Editing an antibody against ribosomal protein uL18

An arginine projects from a strand of the target, offering a positive charge amid threonines and hydrophobic side chains. The target is large ribosomal subunit protein uL18 from Candidatus Berkelbacteria, possibly a single domain of it, and the binder is an antibody Fv.

Target sequence: MTALERRMRIKTKLRHTVVGDAKRPRLTVFRSLNQVYAQLIDDATGKTLVAANSLKSSGSLSLKAKAVGTEIAKLAKDAKISTAVFDRAGFAYSGAVKALCEAAREAGLKI

Starting design: VH: EVQLVESGGGLVQPGGSLRLSCAASGYTLSRSVVHWVRQAPGKGLEWVARVHAKSGVTSYNQKFKGRFTLSVDNSKNTAYLQMNSLRAEDTAVYYCARQPYQWWGQGTLVTVSS VL: DIQMTQSPSSLSASVGDRVTITCRSSQSLFNGMAFWEIHWYQQKPGKAPKLLIYTAFNLLSGVPSRFSGSGSGTDFTLTISSLQPEDFATYFCSQQYEGKYTFGQGTKVEIK

A model of the two together, with the target as the first chain:
């Protein structure tokens, strides 16, 4: 792989459009002061396929994020969804977002 | 580089029709959701419609349903906005944009006037 | 039917000032299990809008760190911690839910 090809791959990866569909929906995460929300969206229709949140959970934001990640993966499996897309470009992939995504992967959702 | 270029704007009489084009380059259109957003002179942004280019599935702002039709020709890497029964209040700059909203065209002006 | 209301409609501030713009949704962001995505844009005269913040909190790469987003419930805030001359622009919020999009009416930021 040439240096030019490597630079182009990195540039394209950072500028890739994150678009989901029914087979590989888009994972989107919202974090408030003390709650975490996640949903899988079919961008073809704009519909939310599954959603989970931390409203009934206690503990740190990190623990809430892990619980939501595990739950969204379980709901995805029940809806026969095994893969999702999540765009890290333009985001700080750390803290609660990272904890959520890692927990979802550990629970079987391919991201 | 990803680019979107709108074209097809111009002066049209009330009741007329116009077809806008959004030509994409630097990527394959079928990998995206394409939006049309308009802005009347001195006014804010107004969402018009979107299309999931791979499937052709569309969603419209209800305000325009029946008058505006969004379509895609993936072989030309281009989305189209067909505007019928145009009114003076449709005068605006029309932008196309690619979800997740990082890429906008420069806009094309539509003027509906006698 | 969802409305987005921005306040203020315009403001004047000096370089170095902290500027706060609020966007309020007519419906709760959290309708049962689903939630709506909130975005912030900057638009300069004669130019297309530029995305600043994706999903309320996520600052896009290349956007200065003086920009930040926050919010809860129906209220969302864009903050510029120390206003710079290049921040003179109009700012919009938007939300997306189930394929529908709504923009706030905009906030014009003028430098004194």
């Amino acid at each position: 792989m040439t240096a030019l090809e490597r630079r182009m791959r990195i540039k394209t990866k950072l500028r890739h459009t994150v678009v989901g569909d029914a087979k590989r929906p888009r994972l989107t995460v919202f974090r408030s002061l003390n709650q975490v929300y996640a949903q899988l969206i079919d961008d073809a229709t704009g519909k939310t396929l599954v959603a989970a949140n931390s409203l009934k959970s206690s503990g740190s934001l990190s623990l809430k994020a892990k619980a939501v990640g595990t739950e969204i993966a379980k709901l995805a499996k029940d809806a026969k969804i095994s893969t999702a897309v999540f765009d890290r470009a333009g985001f700080a992939y750390s803290g609660a977002v990272k904890a959520l995504c890692e927990a979802a992967r550990e629970a079987g959702l391919k991201i | 580089e990803v680019q979107l270029v709108e074209s097809g704007g111009g002066l049209v009489q009330p009741g007329g029709s116009l077809r806008l084009s959004c030509a994409a380059s630097g990527y394959t259109l079928s990998r995206s959701v394409v939006h049309w957003v308009r802005q009347a002179p001195g006014k804010g942004l107004e969402w018009v419609a979107r299309v999931h280019a791979k499937s052709g599935v569309t969603s419209y702002n209800q305000k325009f349903k029946g008058r505006f039709t969004l379509s895609v020709d993936n072989s030309k890497n281009t989305a189209y906005l067909q505007m019928n029964s145009l009114r003076a209040e449709d005068t605006a700059v029309y932008y196309c944009a690619r979800q997740p909203y990082q890429w906008w065209g420069q806009g094309t002006l539509v003027t509906v006037s006698s | 039917d969802i409305q987005m209301t921005q306040s203020p409609s315009s403001l004047s501030a000096s370089v170095g000032d902290r500027v706060t713009i609020t966007c309020r949704s007519s419906q709760s962001l959290f309708n049962g299990m689903a939630f709506w995505e909130i975005h912030w844009y900057q638009q300069k005269p004669g130019k297309a809008p530029k995305l600043l913040i994706y999903t309320a909190f996520n600052l896009l790469s290349g956007v200065p760190s003086r920009f930040s987003g926050s919010g809860s419930g129906t209220d969302f805030t864009l903050t510029i911690s120390s206003l710079q001359p290049e921040d003179f622009a109009t700012y919009f919020c938007s939300q997306q839910y189930e394929g529908k999009y709504t923009f706030g009416q905009g906030t014009k930021v003028e430098i004194k």

Numbering runs sequentially along each chain, with antibody residues marked VH or VL. All structures and changes in binding here are computed, and none has been checked by measurement.

The arginine is target R26, which starts in a salt bridge with VL E37. Nearby, VL F35 lies across the target's strands, while VH meets the loops around target V19 and D43. Each round is compared with the working design, the best so far.

Round 1 makes the edit VH R98H, in CDR-H3, where the arginine rests against target T17. Predicted binding is stronger, and the edit enters the working design. The histidine has no lasting target contact, so contacts do not explain the gain. Shedding a positive charge near a basic stretch of the target may help.

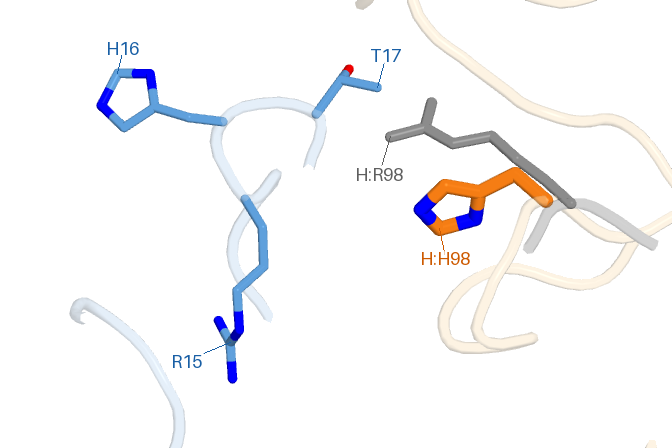
VH R98H near target R15, H16 and T17, with the old side chain gray, the new one orange and target residues blue. Throughout, dashed lines are the polar contacts of just the one model drawn; the discussion ignores those that don't recur across predictions.

Round 2 combines VH G26A, H52V and W103F with VL E37D. VH G26 has no regular partner, VH H52 lies against target D43 and A44, and VH W103 meets target T12. VL E37 pairs with target R26 and hydrogen-bonds to T28. Predicted binding is far weaker, and the set is dropped. No reliable pose emerges, so the loss cannot be traced to any one edit.

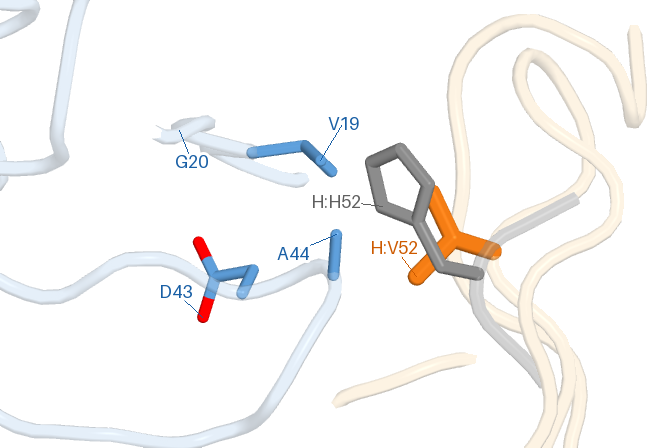
VH H52V near target V19, D43 and A44.

Round 3 tries VL A34G, F35Y, Y54W and G99A. In that order, the old residues touch target T48; T28 to F30 and Y37 to Q39; F91; and the G46 backbone. The modelled interaction gets weaker, and none is kept. VL Y35 gains a hydrogen bond to target T28 but covers less surface, while VL E37 loses its own bond to T28. VL G34 makes only glancing contact, W54 moves to target A89, and A99 keeps the backbone bond. The tyrosine may merely displace an existing partner, though the edits cannot be separated.

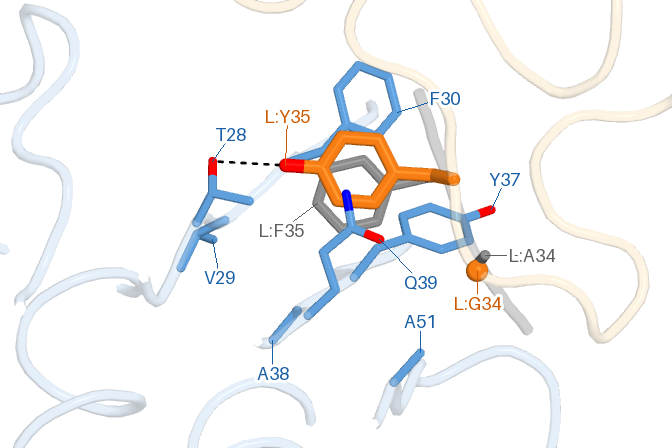
VL F35Y and A34G near target T28, F30, Q39 and A51.

Round 4 tests VH R50L in CDR-H2, where the arginine hydrogen-bonds to the backbone of target D43. The edit is predicted to weaken binding greatly and is discarded. The complex has no dependable pose, plausibly because leucine cannot donate a side-chain hydrogen bond to this loop.

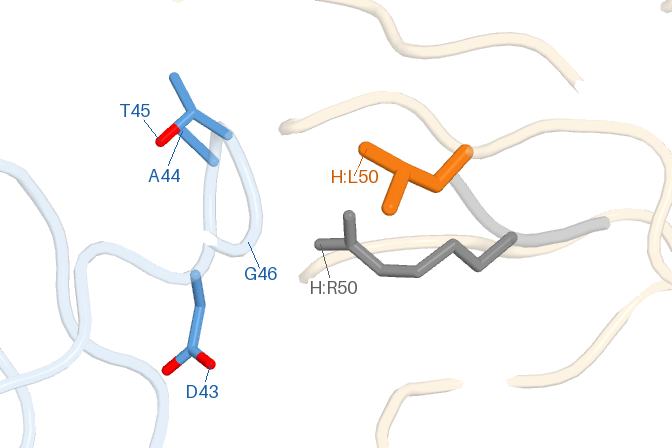
VH R50L beside the target loop from D43 to G46.

Round 5 makes VL F35L alone, replacing the CDR-L1 ring that spans the target's strands and whose backbone bonds to target Q39. Predicted binding is weaker, so phenylalanine stays. Leucine keeps that bond but loses target T28, V29 and A38. The contacts of VL E37 with target T28 and VL Y54 with target F91 also suffer. Leucine probably fills the space poorly while bringing no compensating gain.

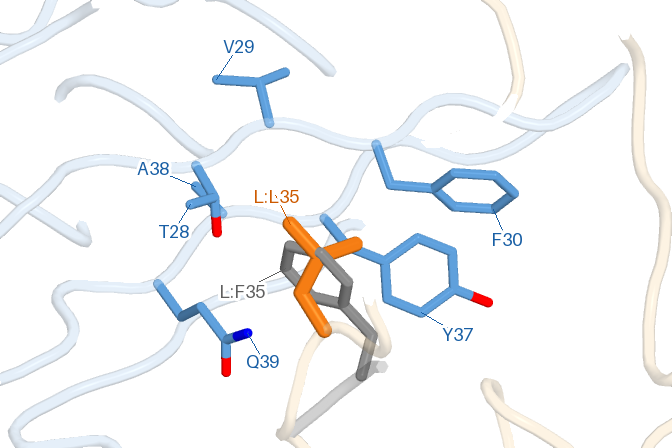
VL F35L against target T28 to F30 and Y37 to Q39.

Round 6 joins VL F35L, at that same ring, to VH R31D and VL M33G and L60Q. VH R31 grazes target T17 and V19, VL M33 sits on target A51 and A52, and VL L60 meets target F91. The set is predicted to weaken binding and is left behind. VL L35 behaves as before, G33 hardly reaches target A51, and Q60 loses contact, while VH D31 stays peripheral. Lost hydrophobic packing is a likely cost, but F35L alone could account for the result.

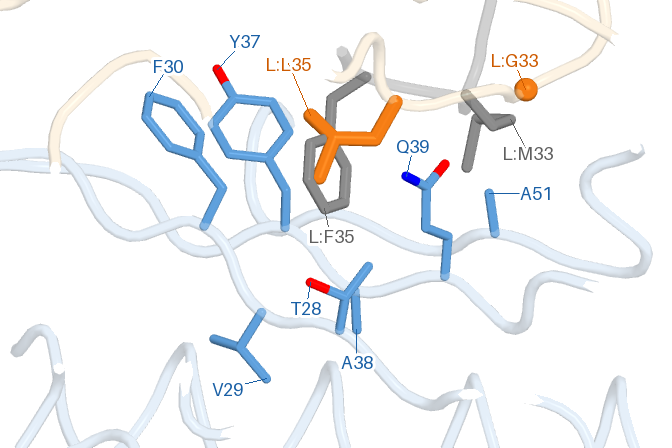
VL F35L and M33G near target F30, Y37, Q39 and A51.

Round 7 brings VH S32G and W103N together with VL F35G and S61V. VH S32 brushes target V19, VH W103 rests on target T12, VL F35 covers the strands, and VL S61 has no settled contact. The modelled interaction gets stronger, and all four edits join the working design.

The pose shifts. VL G35 retains only the backbone bond to target Q39, VH N103 is free of the target, and VH G32 and VL V61 touch it lightly. VH R50 gains a bond to the target T45 backbone, VH V57 moves from target A44 to T45, and VH Q99 trades its bond to target D43 for packing on V19. Removing bulky rings may let the antibody settle differently, although this round cannot assign credit.

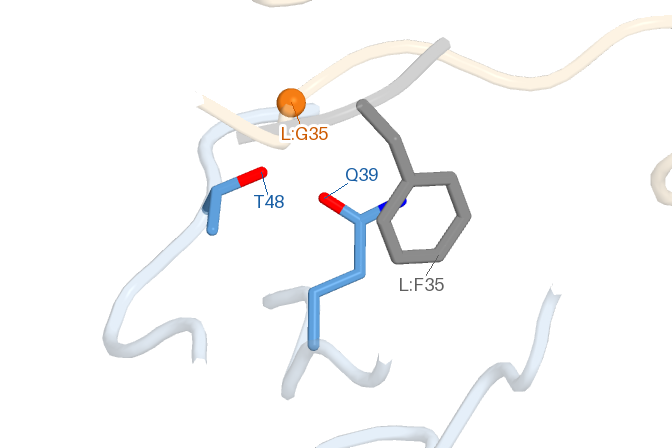
VL F35G near target Q39 and T48, with the old binder laid onto the new pose.

Round 8 tests VL G99S in CDR-L3, where glycine bonds backbone to backbone with target G46. Predicted binding is much weaker, and glycine remains. Serine only skims target T45 and G46, and VH P100 loses its hold on the target T17 backbone and V18. Alanine preserved the G46 bond in the earlier pose, so the trouble may lie with serine itself or with the room available in this pose.

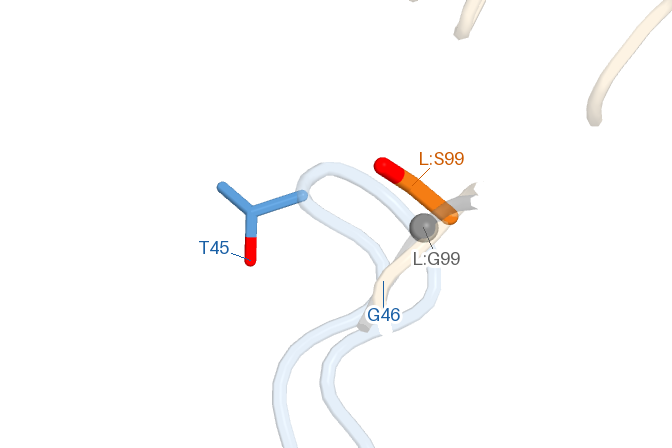
VL G99S beside target T45 and G46.

Round 9 makes VL T55V, at a CDR-L2 residue lying against target T28. Predicted binding is essentially unchanged, and threonine is retained. The similarly shaped valine packs in the same place, suggesting that the hydroxyl matters little, though VL W36 loses a backbone bond to target Q39.

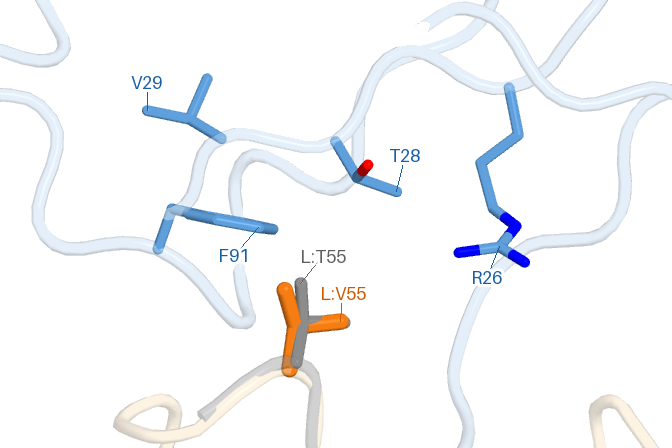
VL T55V near target R26, T28, V29 and F91.

Round 10 restores tryptophan with VH N103W, where asparagine has no persistent target contact. This is predicted to weaken binding, so asparagine stays. Tryptophan finds no partner either, but the pose moves and VH Q99 and P100 lose contacts along target T17 to V19. The position seems to act indirectly, and W103N probably contributed to the gain in round 7.

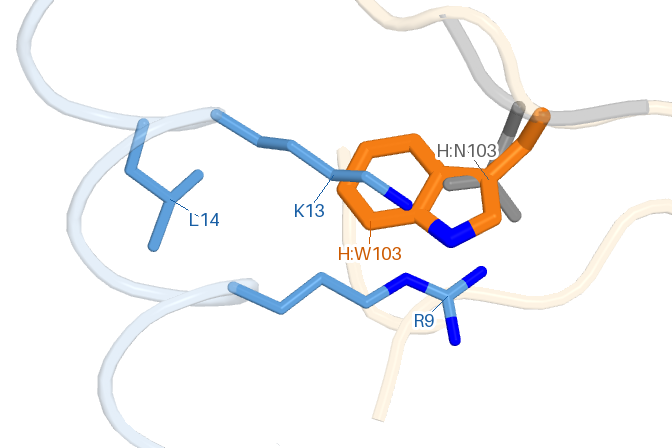
VH N103W near target R9, K13 and L14.

Round 11 tries VH T28S, at a CDR-H1 position that does not engage the target. The modelled interaction stays about level, and the edit is not adopted. Serine also makes no contact, as fits a tolerant outlying position, although the bond from VL W36 to target Q39 again disappears.

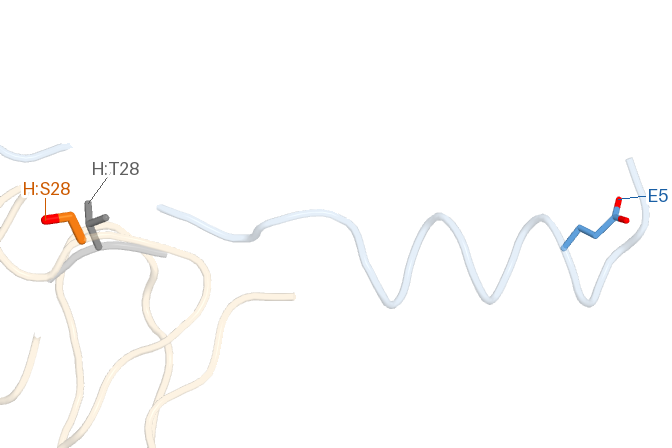
VH T28S near target E5.

Round 12 makes VH P100Y. This CDR-H3 proline nestles against target T17, V18 and V19, and its backbone hydrogen-bonds to T17. Predicted binding is far weaker, and proline is kept. In a shifted pose, tyrosine bonds to target R26 and the V18 backbone, but the T17 bonds are gone. Proline's compact, rigid ring probably holds the loop in a shape worth more than the new bonds.

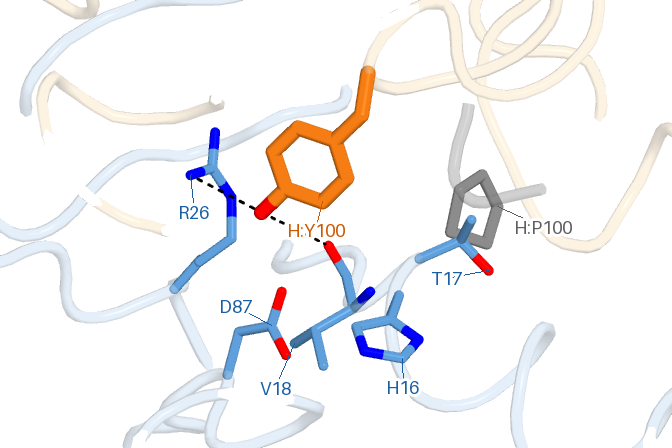
VH P100Y near target T17, V18, R26 and D87, with the old binder laid onto the new pose.

Round 13 combines VH G26L and G32A with VL E37W and F57L. VH G26 has no partner, and VH G32 grazes target V19. VL E37 pairs with target R26 and touches I41, while VL F57 lies on target V29, F30, R31 and V97. The modelled interaction gets much weaker, and the set is rejected. The pose changes, VL W37 packs on target T28 and I41 without a salt bridge, and VL L57 scarcely reaches target R31. The edited VH positions stay marginal, so the VL losses are the likelier causes.

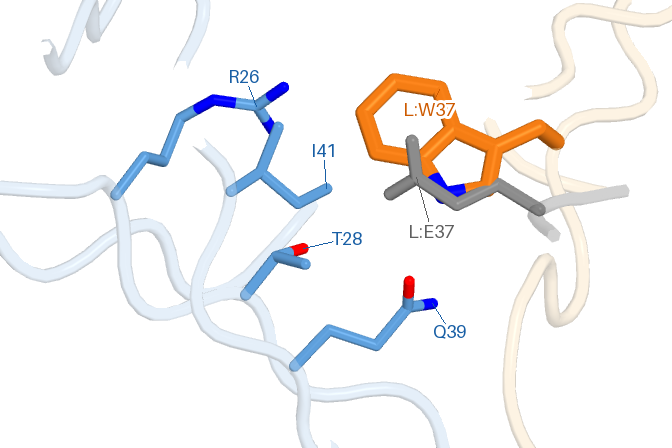
VL E37W near target R26, T28, Q39 and I41.

Round 14 isolates VL E37D, shortening the acid that meets target R26 and I41. The edit is predicted to weaken binding sharply and is set aside. Aspartate keeps the salt bridge but loses target I41, and the contacts of VL W36 with target Q39 and VL E98 with target K47 are disturbed. Charge alone appears insufficient without glutamate's reach.

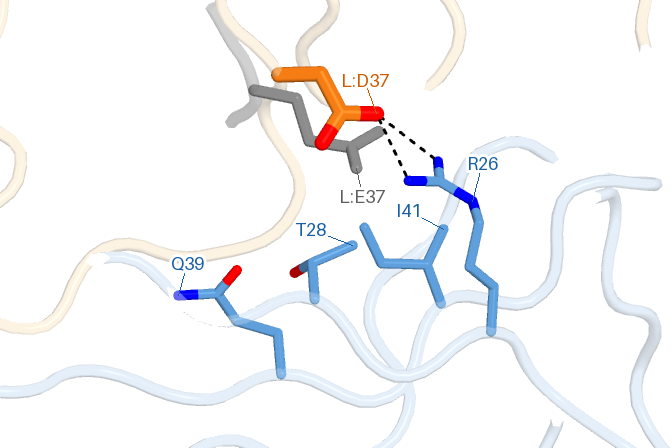
VL E37D near target R26, T28, Q39 and I41.

Round 15 removes a hydroxyl with VH Y101F, where the tyrosine leans on target L14. Predicted binding is weaker, so tyrosine stays. Phenylalanine makes no lasting contact, the pose shifts, and VH Q99 and P100 slip off target V19. The hydroxyl may help position CDR-H3, though no hydrogen bond to the target explains this.

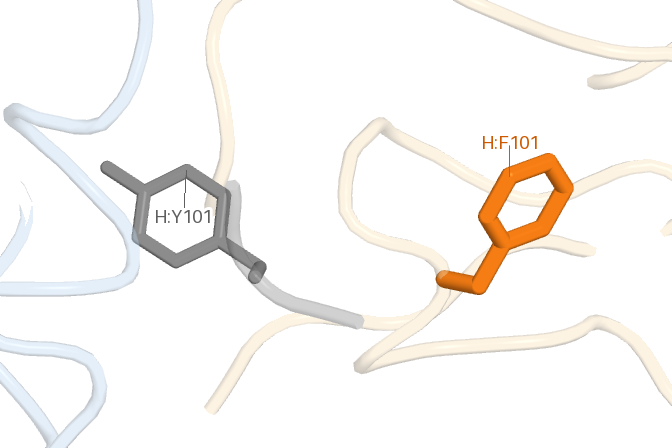
VH Y101F, with the old binder laid onto the new pose and no target residue close enough to draw.

Round 16 tests VL E37V, putting a short hydrophobic side chain in place of the partner of target R26 and I41. The modelled interaction gets far weaker, and glutamate remains. Valine forms no salt bridge and only brushes target I41, while CDR-H3 loses contacts as the pose moves. With the aspartate and tryptophan results, this suggests that both charge and length matter.

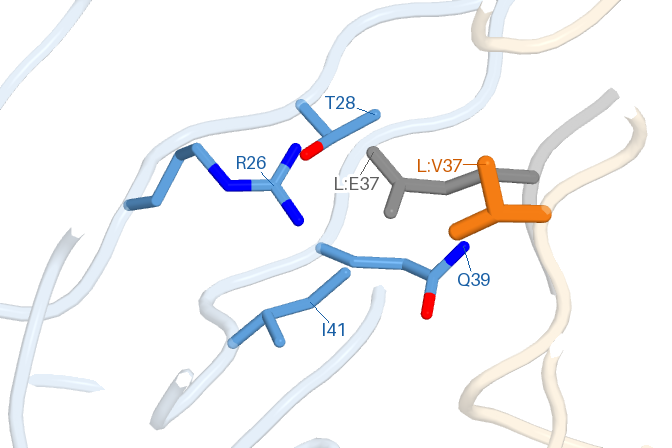
VL E37V near target R26, T28, Q39 and I41.

The best design overall comes from round 7 and carries VH S32G, R98H and W103N with VL F35G and S61V. Its predicted binding is far stronger than that of the starting design, with moderate confidence in the modelled interface.

Final design: VH: EVQLVESGGGLVQPGGSLRLSCAASGYTLSRGVVHWVRQAPGKGLEWVARVHAKSGVTSYNQKFKGRFTLSVDNSKNTAYLQMNSLRAEDTAVYYCAHQPYQNWGQGTLVTVSS VL: DIQMTQSPSSLSASVGDRVTITCRSSQSLFNGMAGWEIHWYQQKPGKAPKLLIYTAFNLLVGVPSRFSGSGSGTDFTLTISSLQPEDFATYFCSQQYEGKYTFGQGTKVEIK

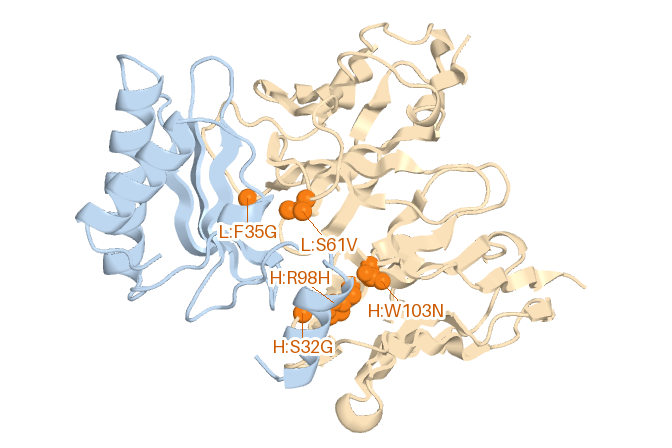
The whole final complex, with the target pale blue, the binder pale orange and side chains that differ from the start as orange spheres.

For this target, the predictions favor glutamate at VL 37, long enough to pair with target R26 while packing on I41. They favor arginine at VH 50 for the target backbone from D43 to T45, and glycine at VL 99 against target G46. Along target L14 to V19, they favor proline at VH 100 and tyrosine at VH 101, supported by asparagine rather than tryptophan at VH 103 and histidine rather than arginine at VH 98. Glycine at VL 35, bonding to target Q39 through its backbone, and phenylalanine at VL 57, covering target V29 to R31, also belong to the preferred design, though neither preference is tested alone. VL 55 and VH 28 tolerate conservative edits. The predictions argue against shortening or neutralizing the partner of target R26, and against adding bulk or new side-chain bonds at the expense of the backbone contacts with target T17 and G46.